User: The target is an XRE family transcriptional regulator with a cupin sensor, from Demequina.

Target sequence: MTAAGGEPDEAAARLGTRLRELRKARRLTLVQLADATGLSHPFLSQVERGLANLSLQSLRRIAVALETSPVELVAAAEPGEGASPRRIEVVRAGSRRPTPEGFARGEAVSLARGARPFTPILVESDAVEPGETFVHAEDEFVYVVAGSPQVEVDGKVHTLPAGDSVYYAGGVAHRWWSERPYRLLVVKQQVR

Starting binder: MSFLAPRDLEVFLKLVEIFRENPELRTNRPAAIEAIRKADPDASPEDAYLWLGLVLYQLRREQ

Predicted complex (target, then binder):
């Protein structure tokens, strides 16, 4: 109930702010995003201001155009995602927060909270089949803590035993899988 | 999820309740997709996977 020119709800406002940040980080105008999504410029303007609601399909189209996932956008609408970071933050193993990547790539938890230059993520999983390839604007670094997962980067498959790592720039397609349990430390840039 | 259009928000809330009442759906993807398509018969395969991701994300946060 946000279209009546009243005050936006907090979740819509947070989502709108994140969408604007991502759009600007990709150097897209509202007109360019409208063209990429098939949505109107006025509608996107209202969404960025938290004044309009999104259909499922509109959410997906926007996520694709902004080189992110719909679940990542939903996570950005949650309270505390934009909280001011403390200068020093100790995260105990029992207090970890799940990330959007966890459901696509095994168990994933963030090792840092709030808006920061990058997000360290611990990924742990049993054997997992190859899934869909991911593409996003953020640079990403992957270090293999345990196991020997396969990591496909830009169409080329590498088997990375423990101690190996890979870095790929934003926009590079990637995915990983493994026939055995594995553990990764993933460091994902936050686009601001 | 208040930023979703009213019809999609209704579908989302319905699905979350179904998965709460049927926890086995969280680990049985074919059954989960079937339940989603019953709740949103017009969902494309892509929409069904998106619903699944959103529902599992929401339930994970509730633990």
């Amino acid at each position: 109930m946000t279209a009546a020119g009243g005050e936006p709800d907090e979740a819509a406002a947070r989502l709108g702010t994140r969408l604007r940040e991502l759009r600007k980080a990709r150097r897209l105008t509202l007109v360019q995003l409208a063209d990429a999504t098939g949505l109107s410029h006025p509608f996107l303007s209202q969404v960025e201001r938290g004044l309009a609601n999104l259909s499922l399909q509109s959410l997906r189209r926007i996520a694709v155009a902004l080189e992110t996932s719909p679940v990542e956008l939903v996570a950005a609408a949650e309270p505390g995602e934009g909280a001011s970071p403390r200068r020093i933050e100790v995260v105990r193993a029992g207090s970890r927060r799940p990330t959007p990547e966890g459901f696509a790539r095994g168990e994933a938890v963030s090792l840092a909270r709030g808006a920061r230059p990058f997000t360290p993520i611990l990924v742990e999983s049993d054997a997992v089949e190859p899934g869909e390839t991911f593409v996003h604007a953020e640079d990403e670094f992957v270090y293999v803590v345990a196991g020997s997962p396969q990591v496909e980067v830009d169409g080329k498959v590498h088997t990375l035993p423990a101690g190996d790592s890979v870095y790929y720039a934003g926009g590079v397609a990637h995915r990983w899988w493994s026939e055995r349990p594995y553990r990764l430390l993933v460091v994902k840039q936050q686009v601001r | 999820m208040s930023f979703l259009a009213p019809r999609d928000l209704e579908v989302f809330l319905k699905l979350v309740e179904i998965f709460r009442e049927n926890p086995e759906l969280r680990t049985n993807r074919p059954a989960a997709i079937e339940a989603i398509r019953k709740a949103d018969p017009d969902a494309s395969p892509e929409d069904a996977y998106l619903w699944l991701g959103l529902v599992l994300y929401q339930l994970r946060r509730e633990q």

All structures and binding outcomes here are computed, and none is measured.

If the binder carries S2->Q/L56->D/R61->P, does binding get stronger?

Expert: No, S2->Q/L56->D/R61->P leaves predicted binding about the same. The mutations respectively remove a hydrogen bond to target D9, packing against target F103 and a salt bridge to target E78. The binder shifts, bringing its P61 against target R96 and its Y57 against target E78, which may compensate. The starting binder remains the current lead.

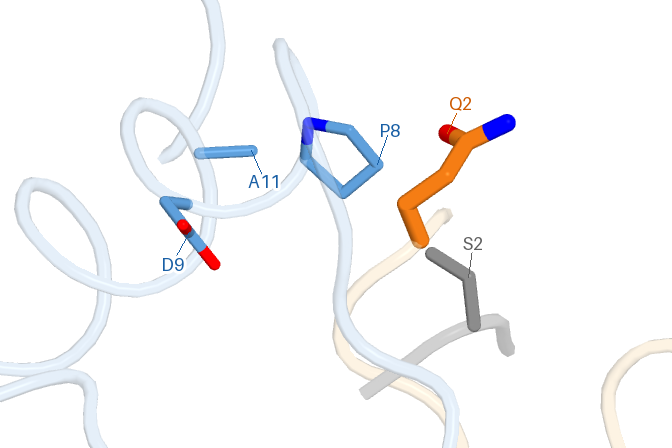
S2->Q near target P8, D9 and A11, with the old side chain gray, the new one orange and target residues blue. Only one of the repeated predictions is pictured each time, with dashes for its possible hydrogen bonds; a bond that most other predictions lack is treated as absent in the text.

User: Which binds more strongly, F3->Y/L4->E/A5->Y or the current lead?

Expert: The current lead, by a large predicted margin. Its F3 nestles among target A11, A12, L15, V74 and A77, a nonpolar pocket that may not suit tyrosine's hydroxyl. The variant cannot be placed reliably, however, and no single mutation can be blamed.

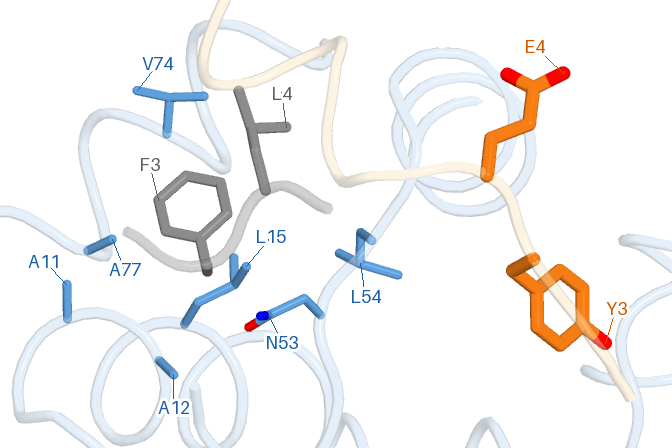
F3->Y/L4->E overlaid on the earlier pose, near target A12, L15, N53 and V74.

User: Is Y57->E an upgrade?

Expert: No, it is a predicted downgrade. Y57, in the binder's fourth helix, covers target V71, V74 and A75. Glutamate keeps only V71 of these and pairs with target R97, which also lies near the like-charged binder R60. Binder E46 loses its salt bridge too. The new charge pair apparently cannot repay these costs.

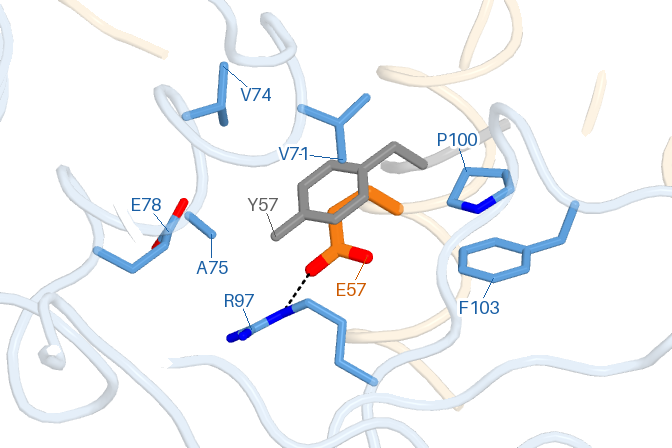
Y57->E beside target V71, V74, A75 and R97.

User: With L4->H/A5->V/G53->W, does the binder become less sticky?

Expert: Yes, it is predicted to be far less sticky. Binder G53, in the fourth helix, just grazes target V71, so tryptophan may be too large there. Without a dependable bound structure, its effect cannot be separated from the two loop mutations.

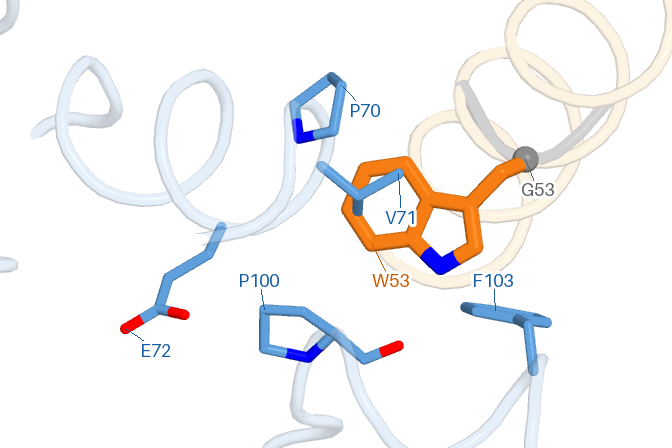
G53->W overlaid on the earlier pose, near target P70, V71 and F103.

User: Should I prioritize E46->Y?

Expert: No, expected binding falls. Binder E46, in the fourth helix, forms a salt bridge with target R60. Tyrosine rests against that arginine, but packing seems a poor substitute for opposite charge here.

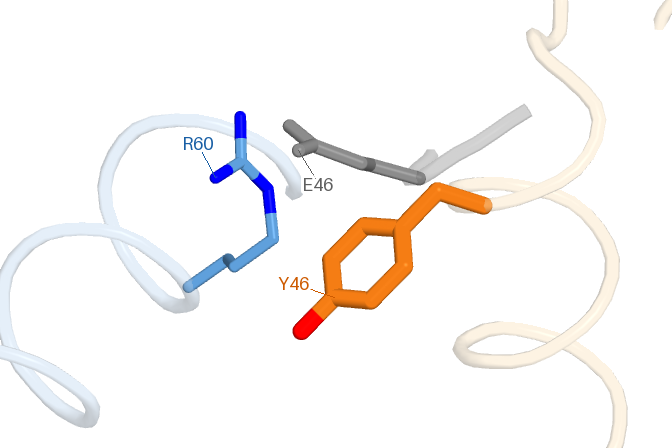
E46->Y beside target R60.

User: Would F3->Q/D47->Q/R61->L strengthen binding?

Expert: No, predicted binding weakens greatly, and no trustworthy pose emerges. The binder gives up its pocket-filling F3 ring and the charges that pair its D47 with target R60 and its R61 with target E78. The first design tolerates losing R61, so suspicion falls more on the other two.

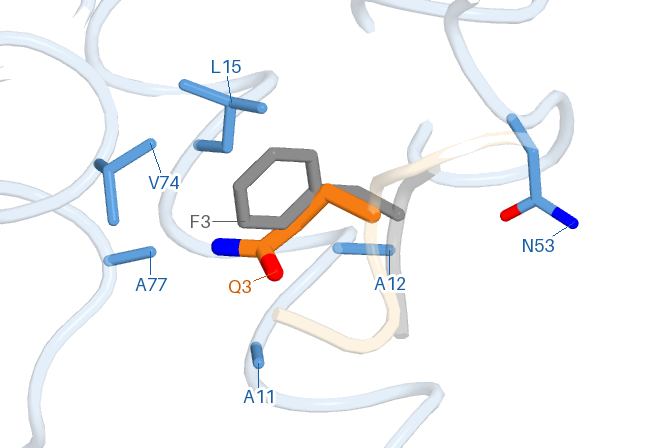
F3->Q among target A11, A12, L15, V74 and A77.

User: How does L50->P/R60->Q/R61->H rank against the current lead?

Expert: They look equivalent in the predictions. Binder position 50 keeps touching target L56 and trades target P70 for target R60, while positions 60 and 61 release target P98 and E78. A new hydrogen bond from binder Y57 to target E78 may offset this. Proline usually strains a helix, and the contacts do not explain its tolerance here.

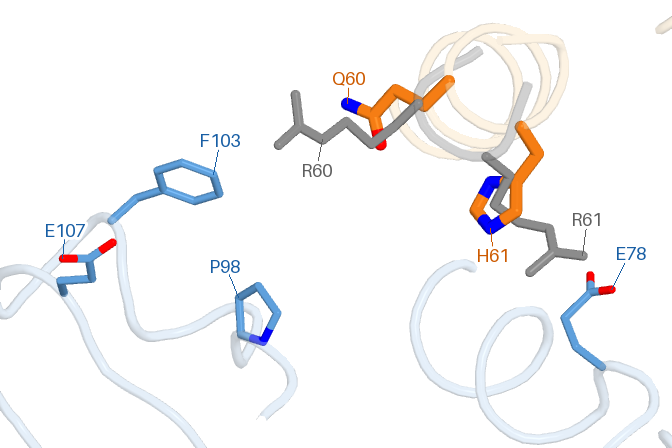
R60->Q/R61->H near target E78, P98 and F103.

User: Does F3->T/R29->I/L54->Y improve on the current lead?

Expert: No, it is a large predicted downgrade, with no reliable placement. Threonine probably underfills the pocket occupied by binder F3, and tyrosine may crowd target V71 and V74, where binder L54 sits. Binder R29, in the third helix, only brushes target F103 beforehand. Their separate effects are unknown.

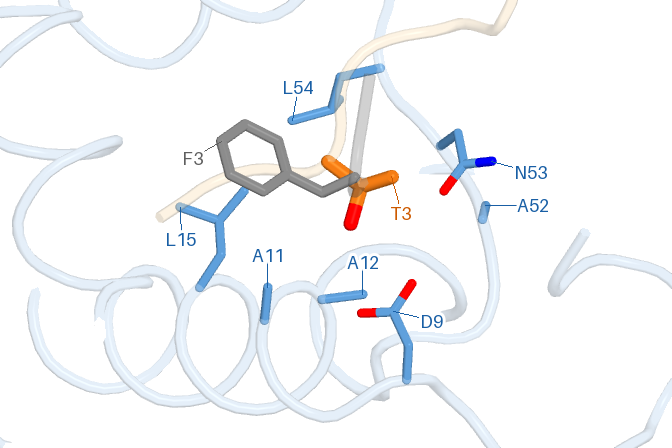
F3->T overlaid on the earlier pose, near target A11, A12 and L15.

User: Is the binder less sticky with S2->A/A5->S/Y57->E?

Expert: Yes, modelled binding is weaker. Binder A2 touches target P8 instead of bonding to target D9, and binder S5 retains the backbone hydrogen bond to target L54. Binder E57 abandons the nonpolar patch that tyrosine covers, a likely cause since Y57->E also hurts alone.

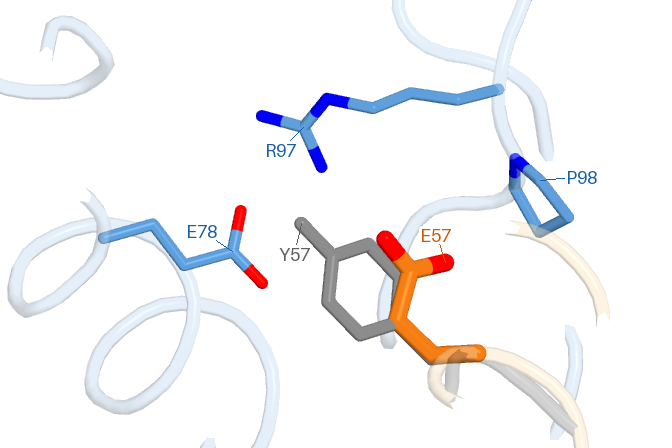
Y57->E near target E78, R97 and P98, with the old binder overlaid on the new pose.

User: Does G53->A deserve priority?

Expert: Yes, predicted binding rises, and this design becomes the current lead. Binder A53 still grazes target V71 and now also reaches target F103. Such light contacts explain little, but alanine favors helices more than glycine does and may steady the fourth helix.

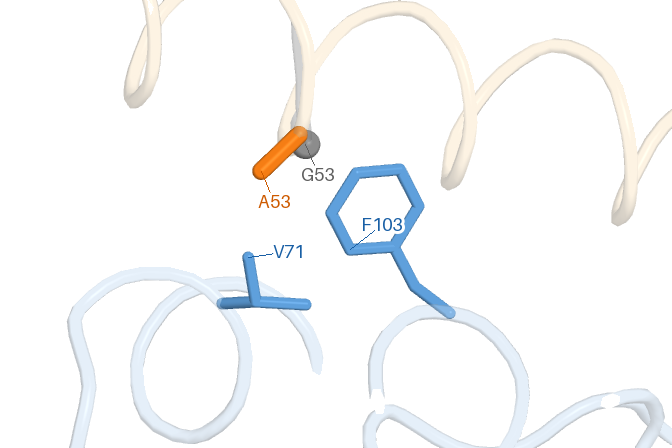
G53->A beside target V71 and F103.

User: If the current lead also carries A5->P, does it bind more strongly?

Expert: No, it is predicted to bind far more weakly. Proline lies against target N53, L54 and S55 but has no backbone NH, and the loop's hydrogen bond from position 5 to target L54 disappears. Binder D8 also stops packing against target S55. The missing bond is a plausible cause in this setting.

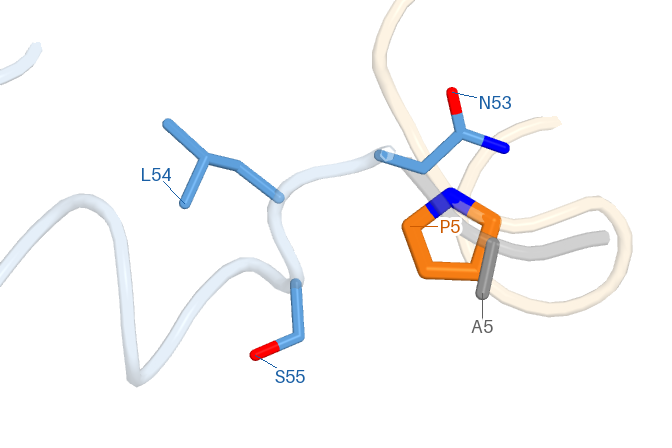
A5->P beside target N53, L54 and S55.

User: Which is stronger, E10->A or the current lead?

Expert: Neither, as their computed binding is similar. Position 10, in the binder's first helix, makes no lasting target contact with either side chain. Binder R60 gains contact with target F103, without evident benefit.

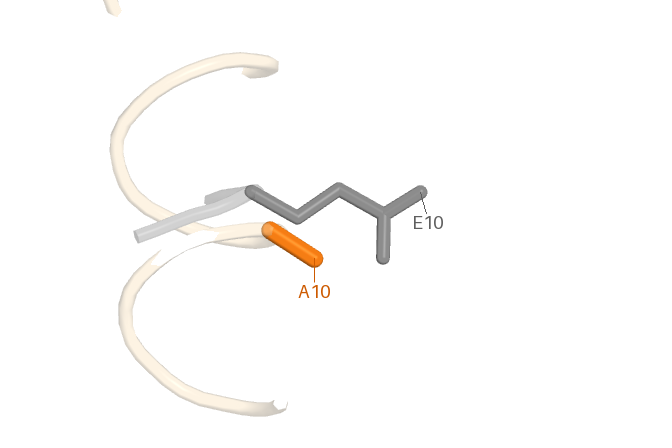
E10->A, with no target residue close enough to draw.

User: Is D8->E an upgrade?

Expert: No, it is a modelled downgrade. D8, in the binder's first helix, hydrogen bonds to the backbone of target L56. Glutamate still touches target S55 and L56 but misses that bond, perhaps because its extra carbon misplaces the carboxylate in this design.

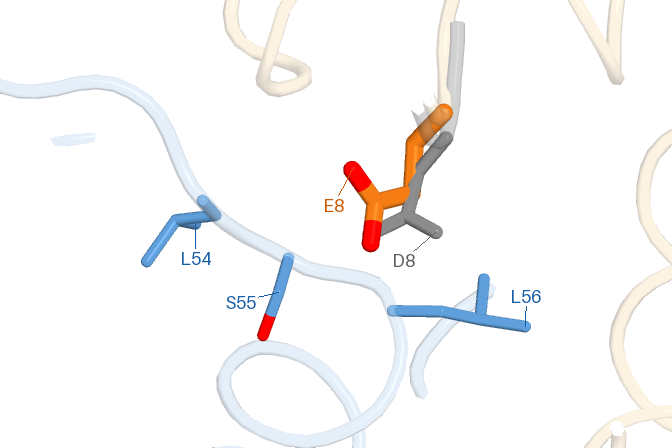
D8->E beside target L54, S55 and L56.

User: Does A5->S make the binder less sticky?

Expert: No, it is predicted to be about equally sticky. Binder position 5 bonds to target L54 through its backbone, which serine does just as alanine does.

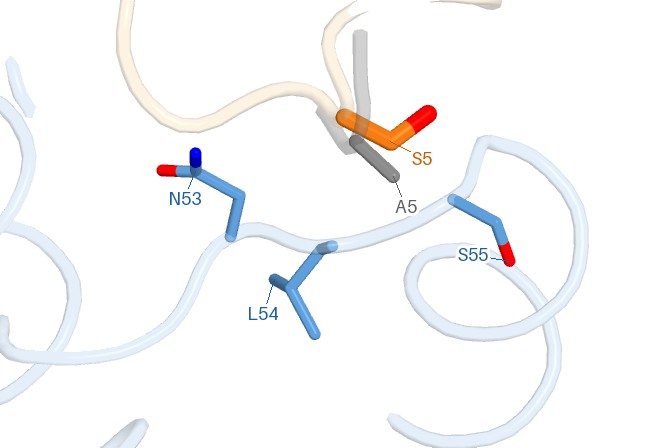
A5->S beside target N53, L54 and S55.

User: Should I prioritize A5->P/D8->E/W51->Y?

Expert: There is no particular reason to, since expected binding is about unchanged, even though two of these mutations hurt alone. Binder P5 still lacks the backbone bond, but E8 now hydrogen bonds to the backbone of target L56. Binder Y51 keeps tryptophan's contact with that leucine, and binder L4 joins in. The combination may reseat the loop, though the rescue cannot be assigned to W51->Y alone.

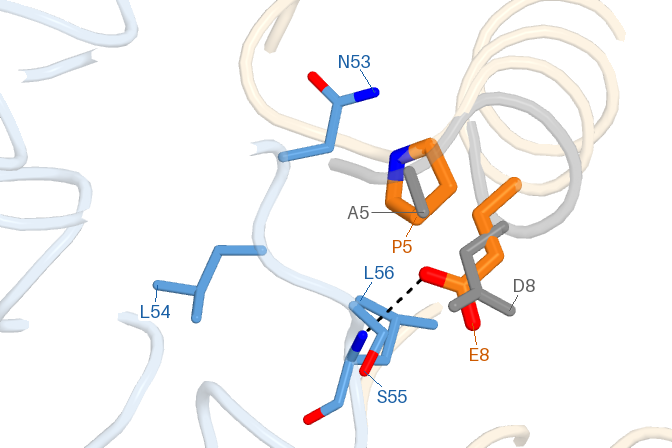
A5->P/D8->E near target N53, L54, S55 and L56.

User: Would L52->I make binding stronger?

Expert: No, predicted binding stays about the same. This position in the binder's fourth helix has no consistent target contact before or after, and the two side chains are similarly nonpolar.

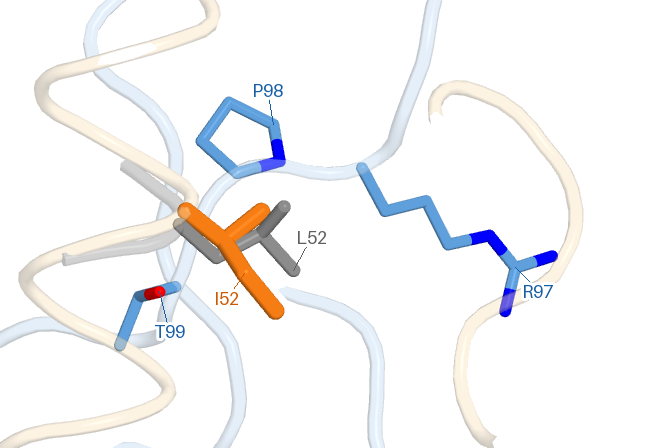
L52->I near target R97, P98 and T99, with the old binder overlaid on the new pose.

User: Rank L52->V/L54->A/R61->M against the current lead.

Expert: The current lead is predicted to bind far more strongly. Binder A54 no longer reaches target V71 and V74, M61 swaps the salt bridge to target E78 for contact with target R97, and V52 stays off the interface. Binder D47 also loses its packing against target L56. Other designs tolerate replacing R61, so lost bulk at position 54 is a likely, though unisolated, cause.

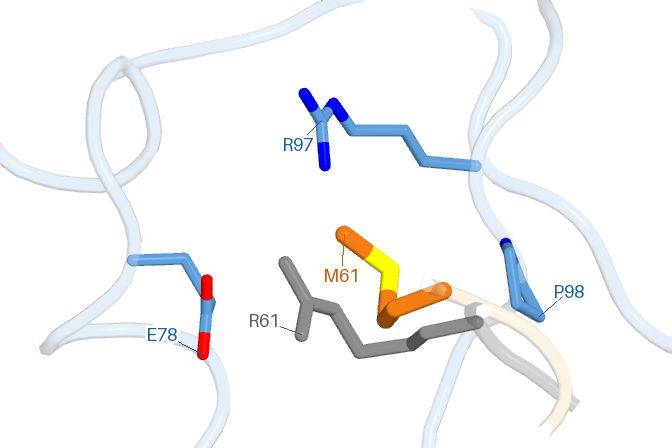
R61->M near target E78, R97 and P98.

User: Is A5->I/E10->A/L54->I an upgrade?

Expert: Yes, it is a predicted upgrade and becomes the current lead. Binder I5 adds packing against target N53, L54 and S55 while preserving the backbone hydrogen bond. Binder I54 holds target V74 but loses V71, and binder D8 loses its packing against target S55. E10->A makes no contact and is neutral alone. The extra loop packing plausibly drives the gain, but neither isoleucine is tested separately.

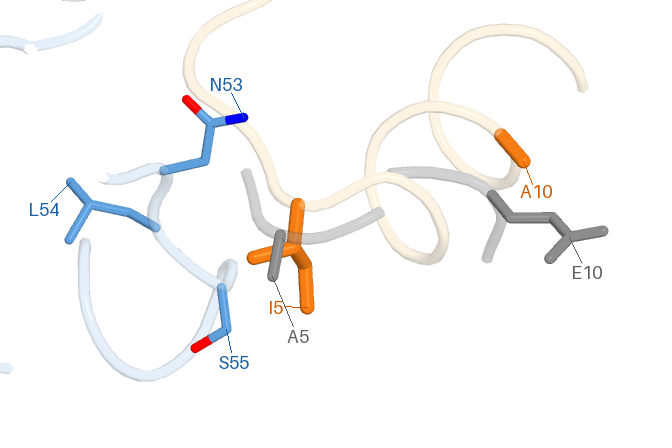
A5->I/E10->A, with target N53, L54 and S55.

User: Which design is best overall?

Expert: The binder carrying A5->I/E10->A/G53->A/L54->I. It is predicted to bind far better than the start, with a confidently modelled interface.

Final sequence: MSFLIPRDLAVFLKLVEIFRENPELRTNRPAAIEAIRKADPDASPEDAYLWLAIVLYQLRREQ

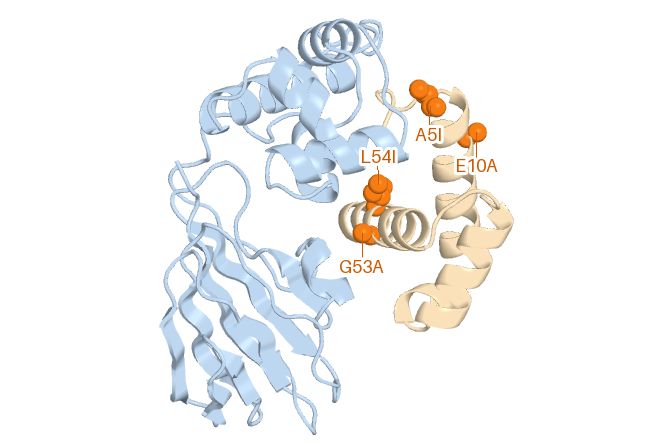
The final complex, with the target pale blue, the binder pale orange and side chains that differ from the start as orange spheres.

User: What does this target want from a binder?

Expert: The predictions favor a loop whose positions 3 and 5 hydrogen bond to the backbone of target L54. Binder F3 fills the pocket around target L15, and every design replacing it fares far worse, though always alongside other mutations. At position 5, isoleucine offers both packing and a backbone NH. Binder D8 suits the backbone of target L56.

Along the fourth helix, they favor nonpolar bulk: binder L50 and W51 against target L56, leucine or isoleucine at 54 against target V74, and Y57 across target V71, V74 and A75. Alanine is preferred at binder position 53. Acidic side chains suit target R60, with binder D47 supplying that salt bridge in the final design. The pairing of binder R61 with target E78 appears more dispensable.

In the binder, the predictions argue against glutamate at 57, tyrosine at 46, and A5->P or D8->E alone. Less certainly, they also disfavor a bulky residue at 53 or a small one at 54.